The target is a STAS domain-containing protein from Paraburkholderia.

Target sequence: MAHRDVLSTTLEHRGDALVVTLAGRLDSSVAEKFHQMLRDAIVPTVRRLVIDFNGLDYINSAGLRIVLMVGKQIHGAEGRVIFVGLHGIVEEVFGTCGFLIIFDTAPSLEAALGAP

Starting binder sequence: MVSLEEFKEVLKELKKMAEEGVNSPDVAERKWKQLDDFEESIKENDPEKEEKYKLLNEMKRIVVEIYFFEIIEEKRRQ

Computed backbone of the complex, before any changes:
Amino acid sequence: MAHRDVLSTTLEHRGDALVVTLAGRLDSSVAEKFHQMLRDAIVPTVRRLVIDFNGLDYINSAGLRIVLMVGKQIHGAEGRVIFVGLHGIVEEVFGTCGFLIIFDTAPSLEAALGAP
Amino acid sequence: MVSLEEFKEVLKELKKMAEEGVNSPDVAERKWKQLDDFEESIKENDPEKEEKYKLLNEMKRIVVEIYFFEIIEEKRRQ
Repeated sequence: MAHRDVLSTTLEHRGDALVVTLAGRLDSSVAEKFHQMLRDAIVPTVRRLVIDFNGLDYINSAGLRIVLMVGKQIHGAEGRVIFVGLHGIVEEVFGTCGFLIIFDTAPSLEAALGAP
Repeated sequence: MVSLEEFKEVLKELKKMAEEGVNSPDVAERKWKQLDDFEESIKENDPEKEEKYKLLNEMKRIVVEIYFFEIIEEKRRQ
């Protein structure tokens, strides 16, 4: 049970956007650590939360809860949450749970950040 | 171990909350945590596994709607 090898998370501030790049699996074993990383990175100047799911192949209810909570935080500050790279079972789950009605998607990280 | 009947009872409760216009983030977060426990209770060889996951997905959708009530209402008016 190598919890650290399950999820890889990279955080980058680009202007008023926080770019979160995920790889691996987002499940109960890593959800609290992931949440703590996001809480530390989401400062008041963050107006867009861009999450890149291209490398993420699995998410369960615990992982979804973290996305829900940080998404509400950003939306409450009149920010936007934008998903990039949803695919496979992760895309299916997001659709089933209604996340795609609530949050925006973009075809690429560049598009999510508003660059040409 | 959470029974199928317990899944059905919580789904009924969530539908009632949504009908009554409950939009508390704290309530929604507590309910989502309950759904985490329900999901973890489903064993690999559970003969009711498929039905439990179907109910669970429906419950998750309702909790999302409660949590983001204002956004959902605005989009439905379009």

All structures and binding effects described here were predicted by computation, not measured.

## Variant 1: K33L, D36E, K75R, R76L

In the binder's second helix, D36 lay against target S61 and A62 and formed a salt bridge with R65. In its third, K75 hydrogen-bonded to the backbone of target I101. K33 and R76 had no lasting target contacts.

Here the edits greatly raised predicted binding, and all four were carried forward. L33 and the longer E36 both packed against target R65, with the salt bridge intact. R75 added a hydrogen bond to the target's I102 backbone, while L76 made no steady contact. Closer packing around R65 may have helped, though this variant could not apportion credit.

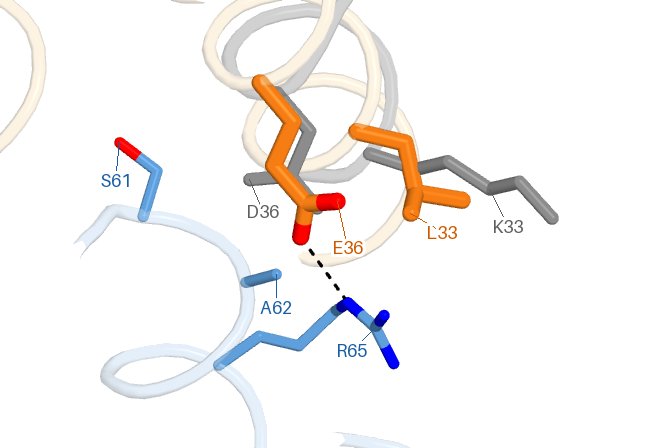
D36E and K33L beside target S61, A62 and R65, with old side chains gray, new ones orange and target residues blue. Throughout, dashed lines are the polar contacts of just the one model drawn; the description keeps to bonds found in a majority of the models.

## Variant 2: F68W

Binder F68, in the third helix, nestled among target L68, K72, I102 and F103.

With F68W introduced, predicted affinity fell, and phenylalanine stayed. Tryptophan also reached target G71 and H75, but binder P25 and Y67 lost packing contacts. The larger ring may have crowded its neighbours out of place.

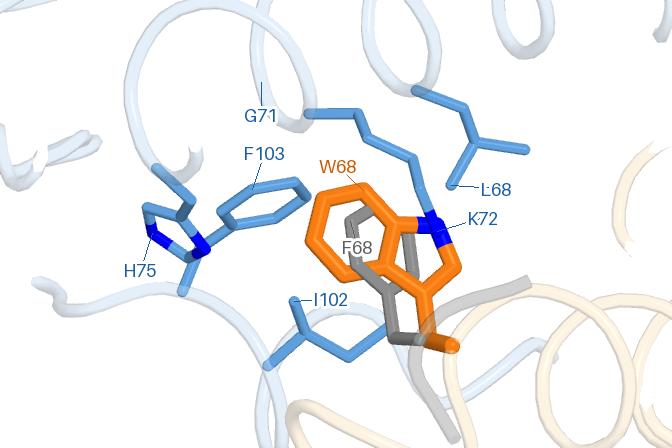
F68W among target L68, K72, H75, I102 and F103.

## Variant 3: E40V

Binder E40, in the second helix, hydrogen-bonded to target S28.

Versus the best design so far, this variant was predicted to bind about equally well, and it was not kept. Valine made no steady target contact, so the hydrogen bond was apparently worth little.

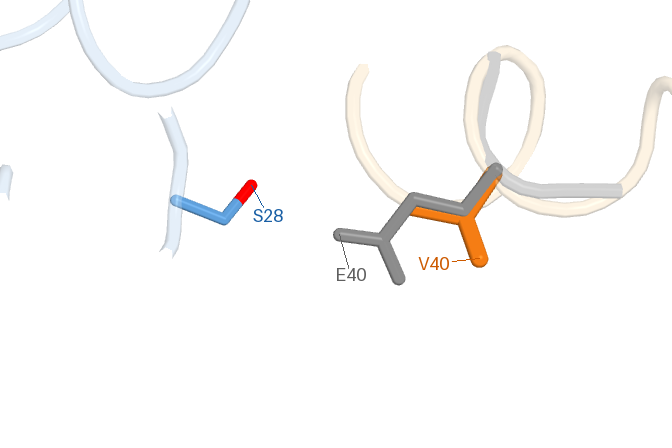
E40V near target S28.

## Variant 4: A18L

A18 sat in the binder's first helix, with no regular target contact.

The prediction for A18L was essentially affinity-neutral, and alanine remained. Leucine did not engage the target either, presumably being too far away.

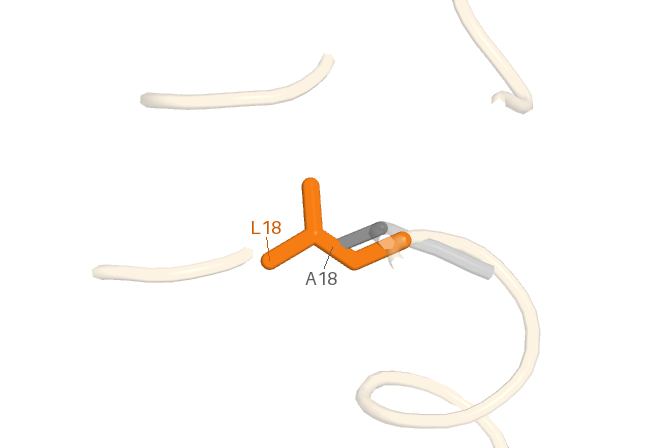
A18L, with no target residue close enough to draw.

## Variant 5: E39L, E40L, K60A, I72L

Binder E39 hydrogen-bonded to the side chain and backbone of target S61, and E40 to S28. In the third helix, K60 hydrogen-bonded to target S61 and touched C97, while I72 rested on target I102.

Here the edits sharply lowered predicted binding and were discarded. The variant could not be placed reliably on the target. Since E40 had proved dispensable, stripping the polar partners from target S61 was a plausible cause, though an untested one.

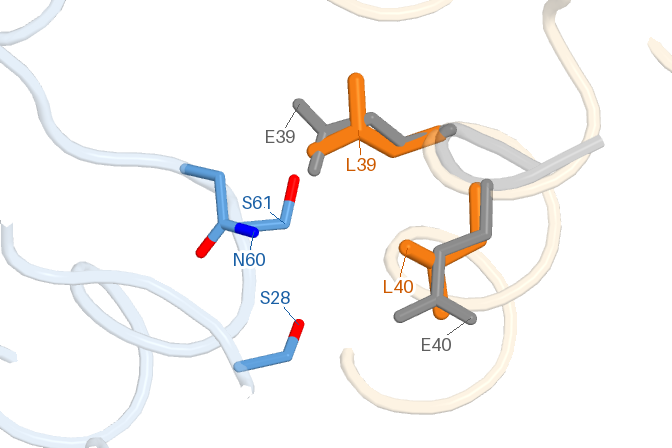
E39L and E40L near target S28, N60 and S61, overlaid on the earlier design's pose.

## Variant 6: P25D

P25, in the binder's second helix, leaned on target K72.

With P25D introduced, predicted affinity rose, and the edit joined the best design so far. Aspartate formed a salt bridge with target K72, probably a better use of a nearby positive charge than proline's simple packing.

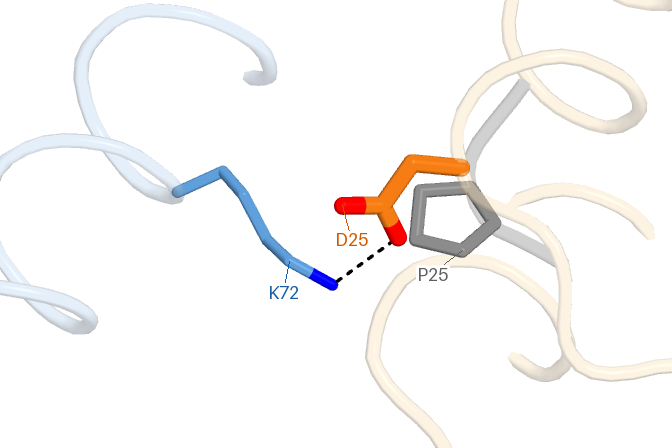
P25D beside target K72.

## Variant 7: W32L, K60M

Binder W32, in the second helix, hydrogen-bonded to the backbone of target S61 and covered S61, L64, R65 and L68. Binder K60 hydrogen-bonded to S61 and touched C97.

Versus the best design so far, this variant was predicted to be the stronger binder, and both edits were kept. The smaller L32 retained target R65 and L68, while M60 packed against target S61, L64 and C97. Methionine seemingly took over L64 from tryptophan, and its flexible, nonpolar chain may have suited this patch enough to outweigh the lost hydrogen bonds. Neither edit was tested alone.

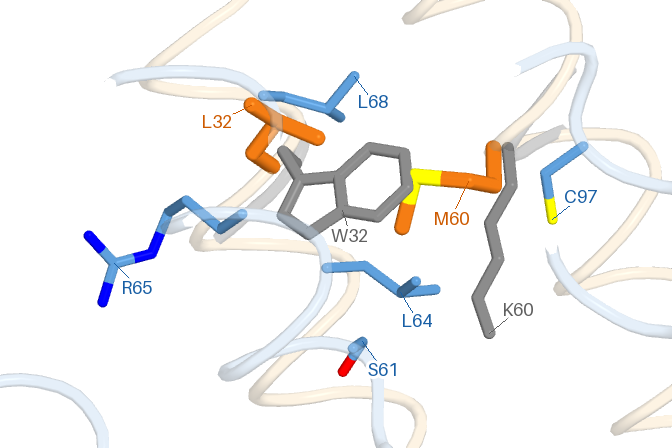
W32L and K60M against target S61, L64, R65, L68 and C97.

## Variant 8: E36D

Binder E36 packed against target S61, A62 and R65, forming a salt bridge with the arginine.

The prediction for E36D was affinity-reducing, so glutamate stayed. Aspartate kept the salt bridge and even gained hydrogen bonds to target S61 and the A62 backbone, but binder N57 lost touch with target T96. The shorter side chain may have held the binder in a less favorable position, suggesting that D36E had contributed in the first variant.

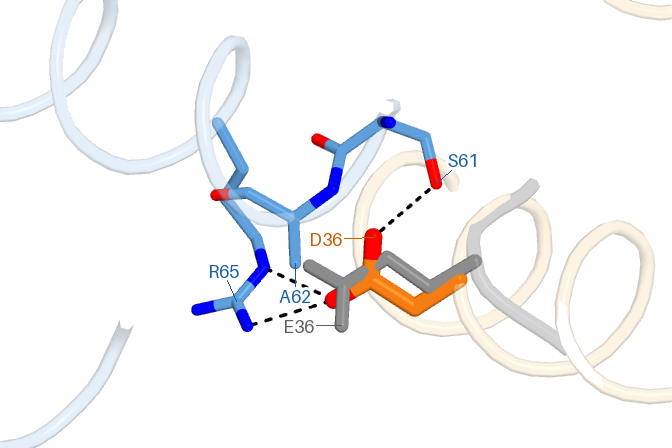
E36D beside target S61, A62 and R65.

## Variant 9: L32F, E36M, R61Q, R75D

Binder L32 touched target R65 and L68, and E36 paired with R65. In the third helix, R61 hydrogen-bonded to the target's T96 backbone and lay on C97 and G98. Binder R75 bonded to the target's I101 and I102 backbone and formed a salt bridge with D104.

Here the edits greatly lowered predicted binding, and none was kept. F32 reached target L64 as binder M60 lost it. M36 still packed but had no salt bridge, although binder E29 picked one up with R65. Q61 retained only target C97, and D75 disengaged, perhaps repelled by target D104. These losses probably added up.

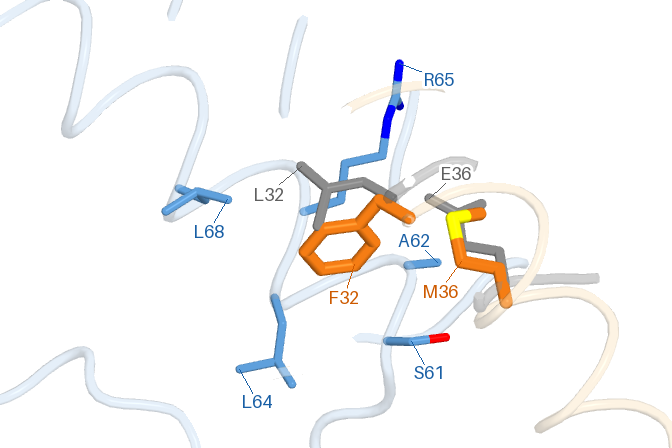
E36M and L32F near target S61, A62, L64, R65 and L68.

## Variant 10: E36D, R75K

Binder E36 paired with target R65, while R75 held target D104 and the backbone of I101 and I102.

With these edits introduced, predicted affinity fell, and both were dropped. D36 made the same contacts as before, and K75 engaged only target I101. Because E36D alone had already been unfavorable, it could account for the decline without any cost from lysine.

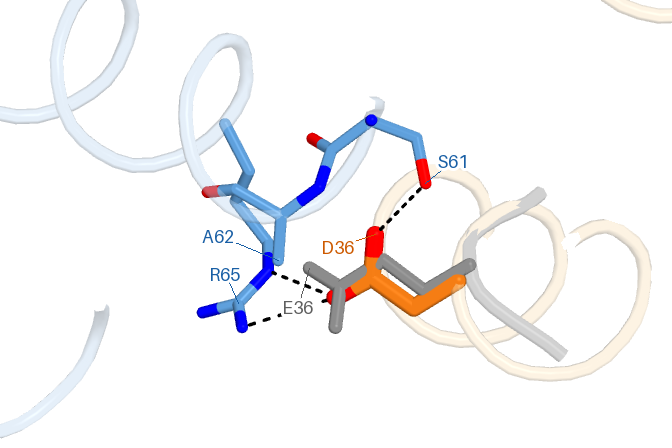
E36D next to target S61, A62 and R65.

## Variant 11: R75A

This edit removed the binder arginine that reached target I101, I102 and D104.

Versus the best design so far, the variant was predicted to bind about as well, and R75 stayed. Alanine had no steady target contact, but binder I71 gained target H75 and binder I72 gained target I101. That packing may have compensated, or the arginine's bonds may have offered little advantage over bonds to water.

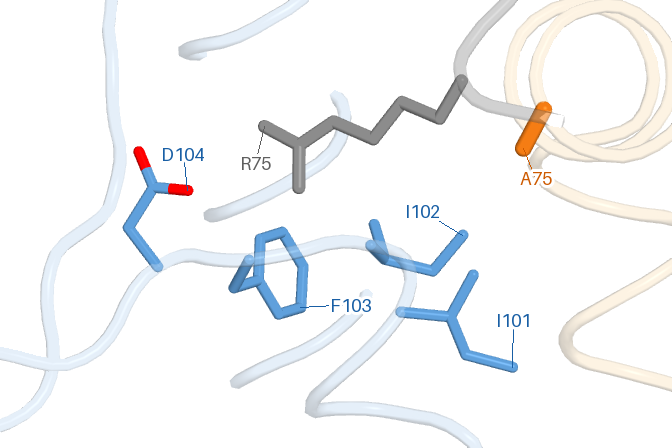
R75A near target I101, I102, F103 and D104.

## Variant 12: D25S, N57T, M60V, I71K

Binder D25 paired with target K72. Along the third helix, N57 touched target T96, M60 covered S61, L64 and C97, and I71 met I102.

The prediction for this set was strongly affinity-reducing, and it was rejected. No trustworthy binding arrangement emerged. Losing a salt bridge, shortening methionine and putting a charge beside hydrophobic I102 could each have contributed.

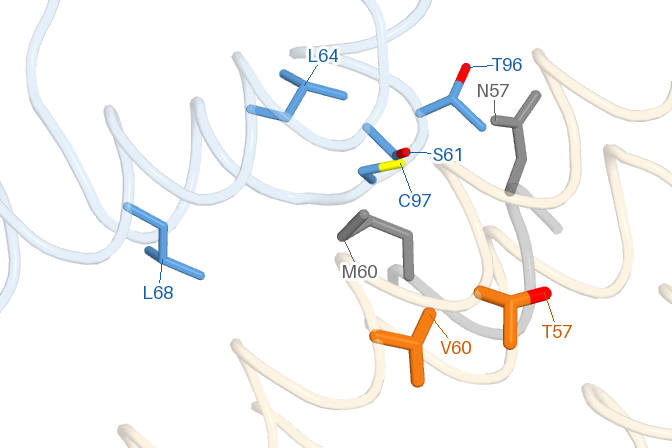
M60V and N57T near target S61, L64, L68, T96 and C97.

## Variant 13: I72A

Binder I72 packed against target I102.

Here I72A kept predicted binding about steady, and it was not adopted. Alanine only grazed I102, while binder N57, I71 and R75 gained packing contacts. Other binder residues already covered I102, probably making the isoleucine expendable.

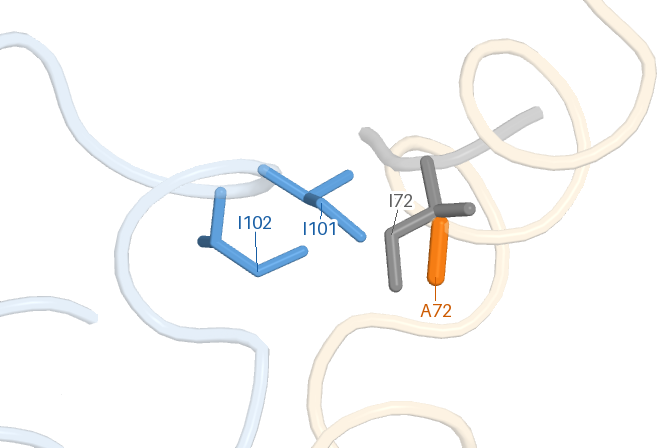
I72A beside target I101 and I102.

## Variant 14: E36N, F68R

Binder E36 paired with target R65, and binder F68 sat among target L68, G71, K72, H75, I102 and F103.

With these edits introduced, predicted affinity fell steeply, and neither was kept. The binder shifted on the target. N36 hydrogen-bonded to target S61 and touched A62 but lost R65, while R68 retained only I102. Arginine was likely a poor match for a largely hydrophobic site bordered by a lysine, though the missing salt bridge may also have mattered.

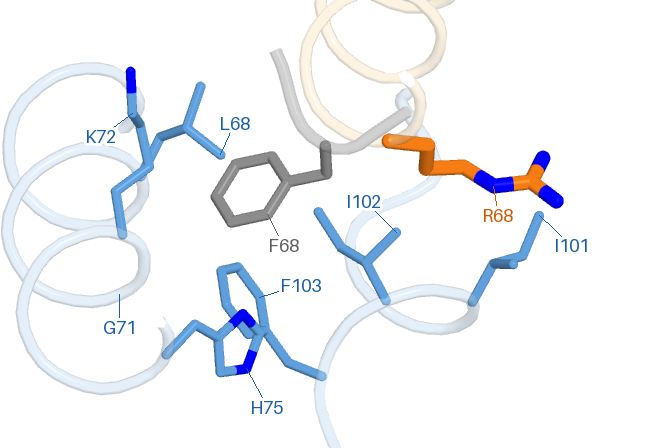
F68R among target L68, K72, H75, I102 and F103.

## Variant 15: D25L, L33I, E36K, F68Q

Binder D25 and E36 paired with target K72 and R65, respectively. Binder L33 also touched R65, and F68 occupied the site between target L68 and I102.

Versus the best design so far, this variant was predicted to be much weaker, and it was set aside. Its position on the target was too uncertain to assign contacts. Removing both acids, placing lysine near target R65 and swapping the ring for polar glutamine were all plausible causes.

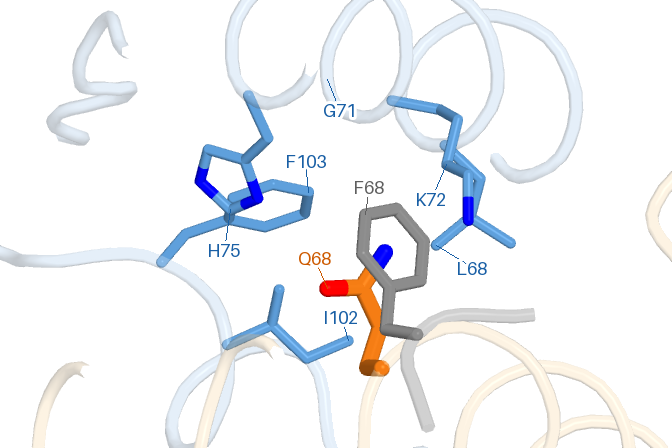
F68Q near target L68, K72, I102 and F103, overlaid on the earlier design's pose.

## Variant 16: L32W, E36D, N57T, M60V

Binder L32 touched target R65 and L68, E36 paired with R65, N57 met T96, and M60 spanned S61, L64 and C97.

The prediction for this combination was strongly affinity-reducing, and nothing was carried forward. W32 regained target L64 and its hydrogen bond to the S61 backbone, D36 kept the salt bridge, and T57 still met T96. V60, however, reached only target C97, and binder R61, Y67 and F68 each lost some packing. Valine's short reach may have compounded the known cost of E36D.

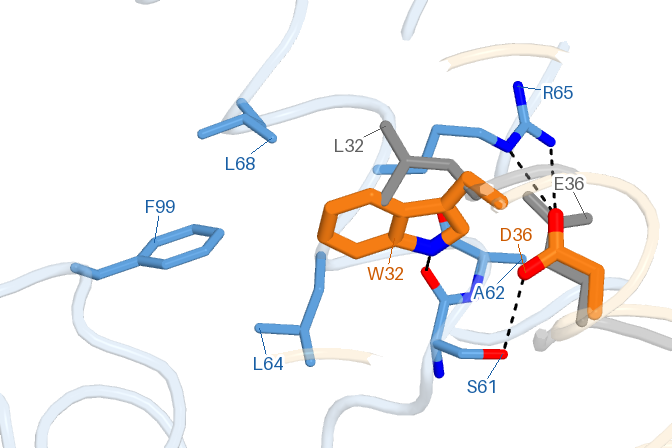
E36D and L32W near target S61, A62, L64, R65, L68 and F99.

## What the target wants

The best design overall was variant 7, which carried P25D, W32L, K33L, D36E, K60M, K75R and R76L. It was predicted to bind far better than the starting design, with a confidently modelled interface.

Final binder sequence: MVSLEEFKEVLKELKKMAEEGVNSDDVAERKLLQLEDFEESIKENDPEKEEKYKLLNEMMRIVVEIYFFEIIEERLRQ

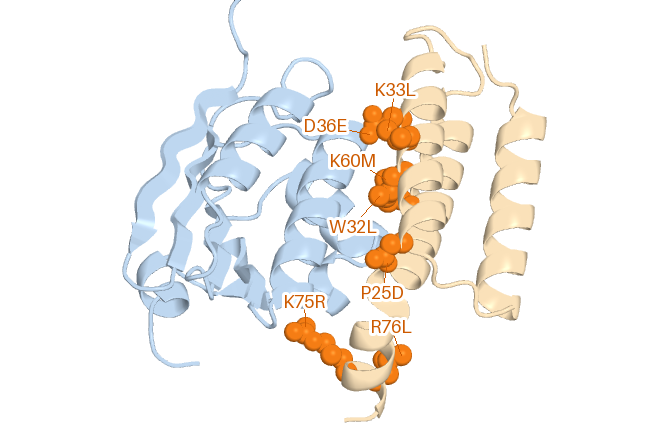
The final complex, with the target pale blue, the binder pale orange and side chains changed from the start as orange spheres.

The predictions favor acids facing the target's positive charges: aspartate at binder position 25 for K72, and glutamate at 36 for R65. Between target L68 and I102, they favor phenylalanine at binder position 68, flanked by V64 and Y67. Binder L32 and M60 did well as a pair, covering target L64, R65, L68 and C97. Binder L33 against R65, E39 hydrogen-bonding to S61 and R61 bonding to the T96 backbone completed the main interface, though none was tested alone.

Binder positions 18, 40, 72 and 75 each tolerated a substitution with little predicted effect. The edits to avoid were tryptophan at 68 and aspartate at 36, even though both added contacts. Charged or polar residues at 68, loss of the acid at 36 and short side chains at 60 also looked unfavorable, but appeared only alongside other edits.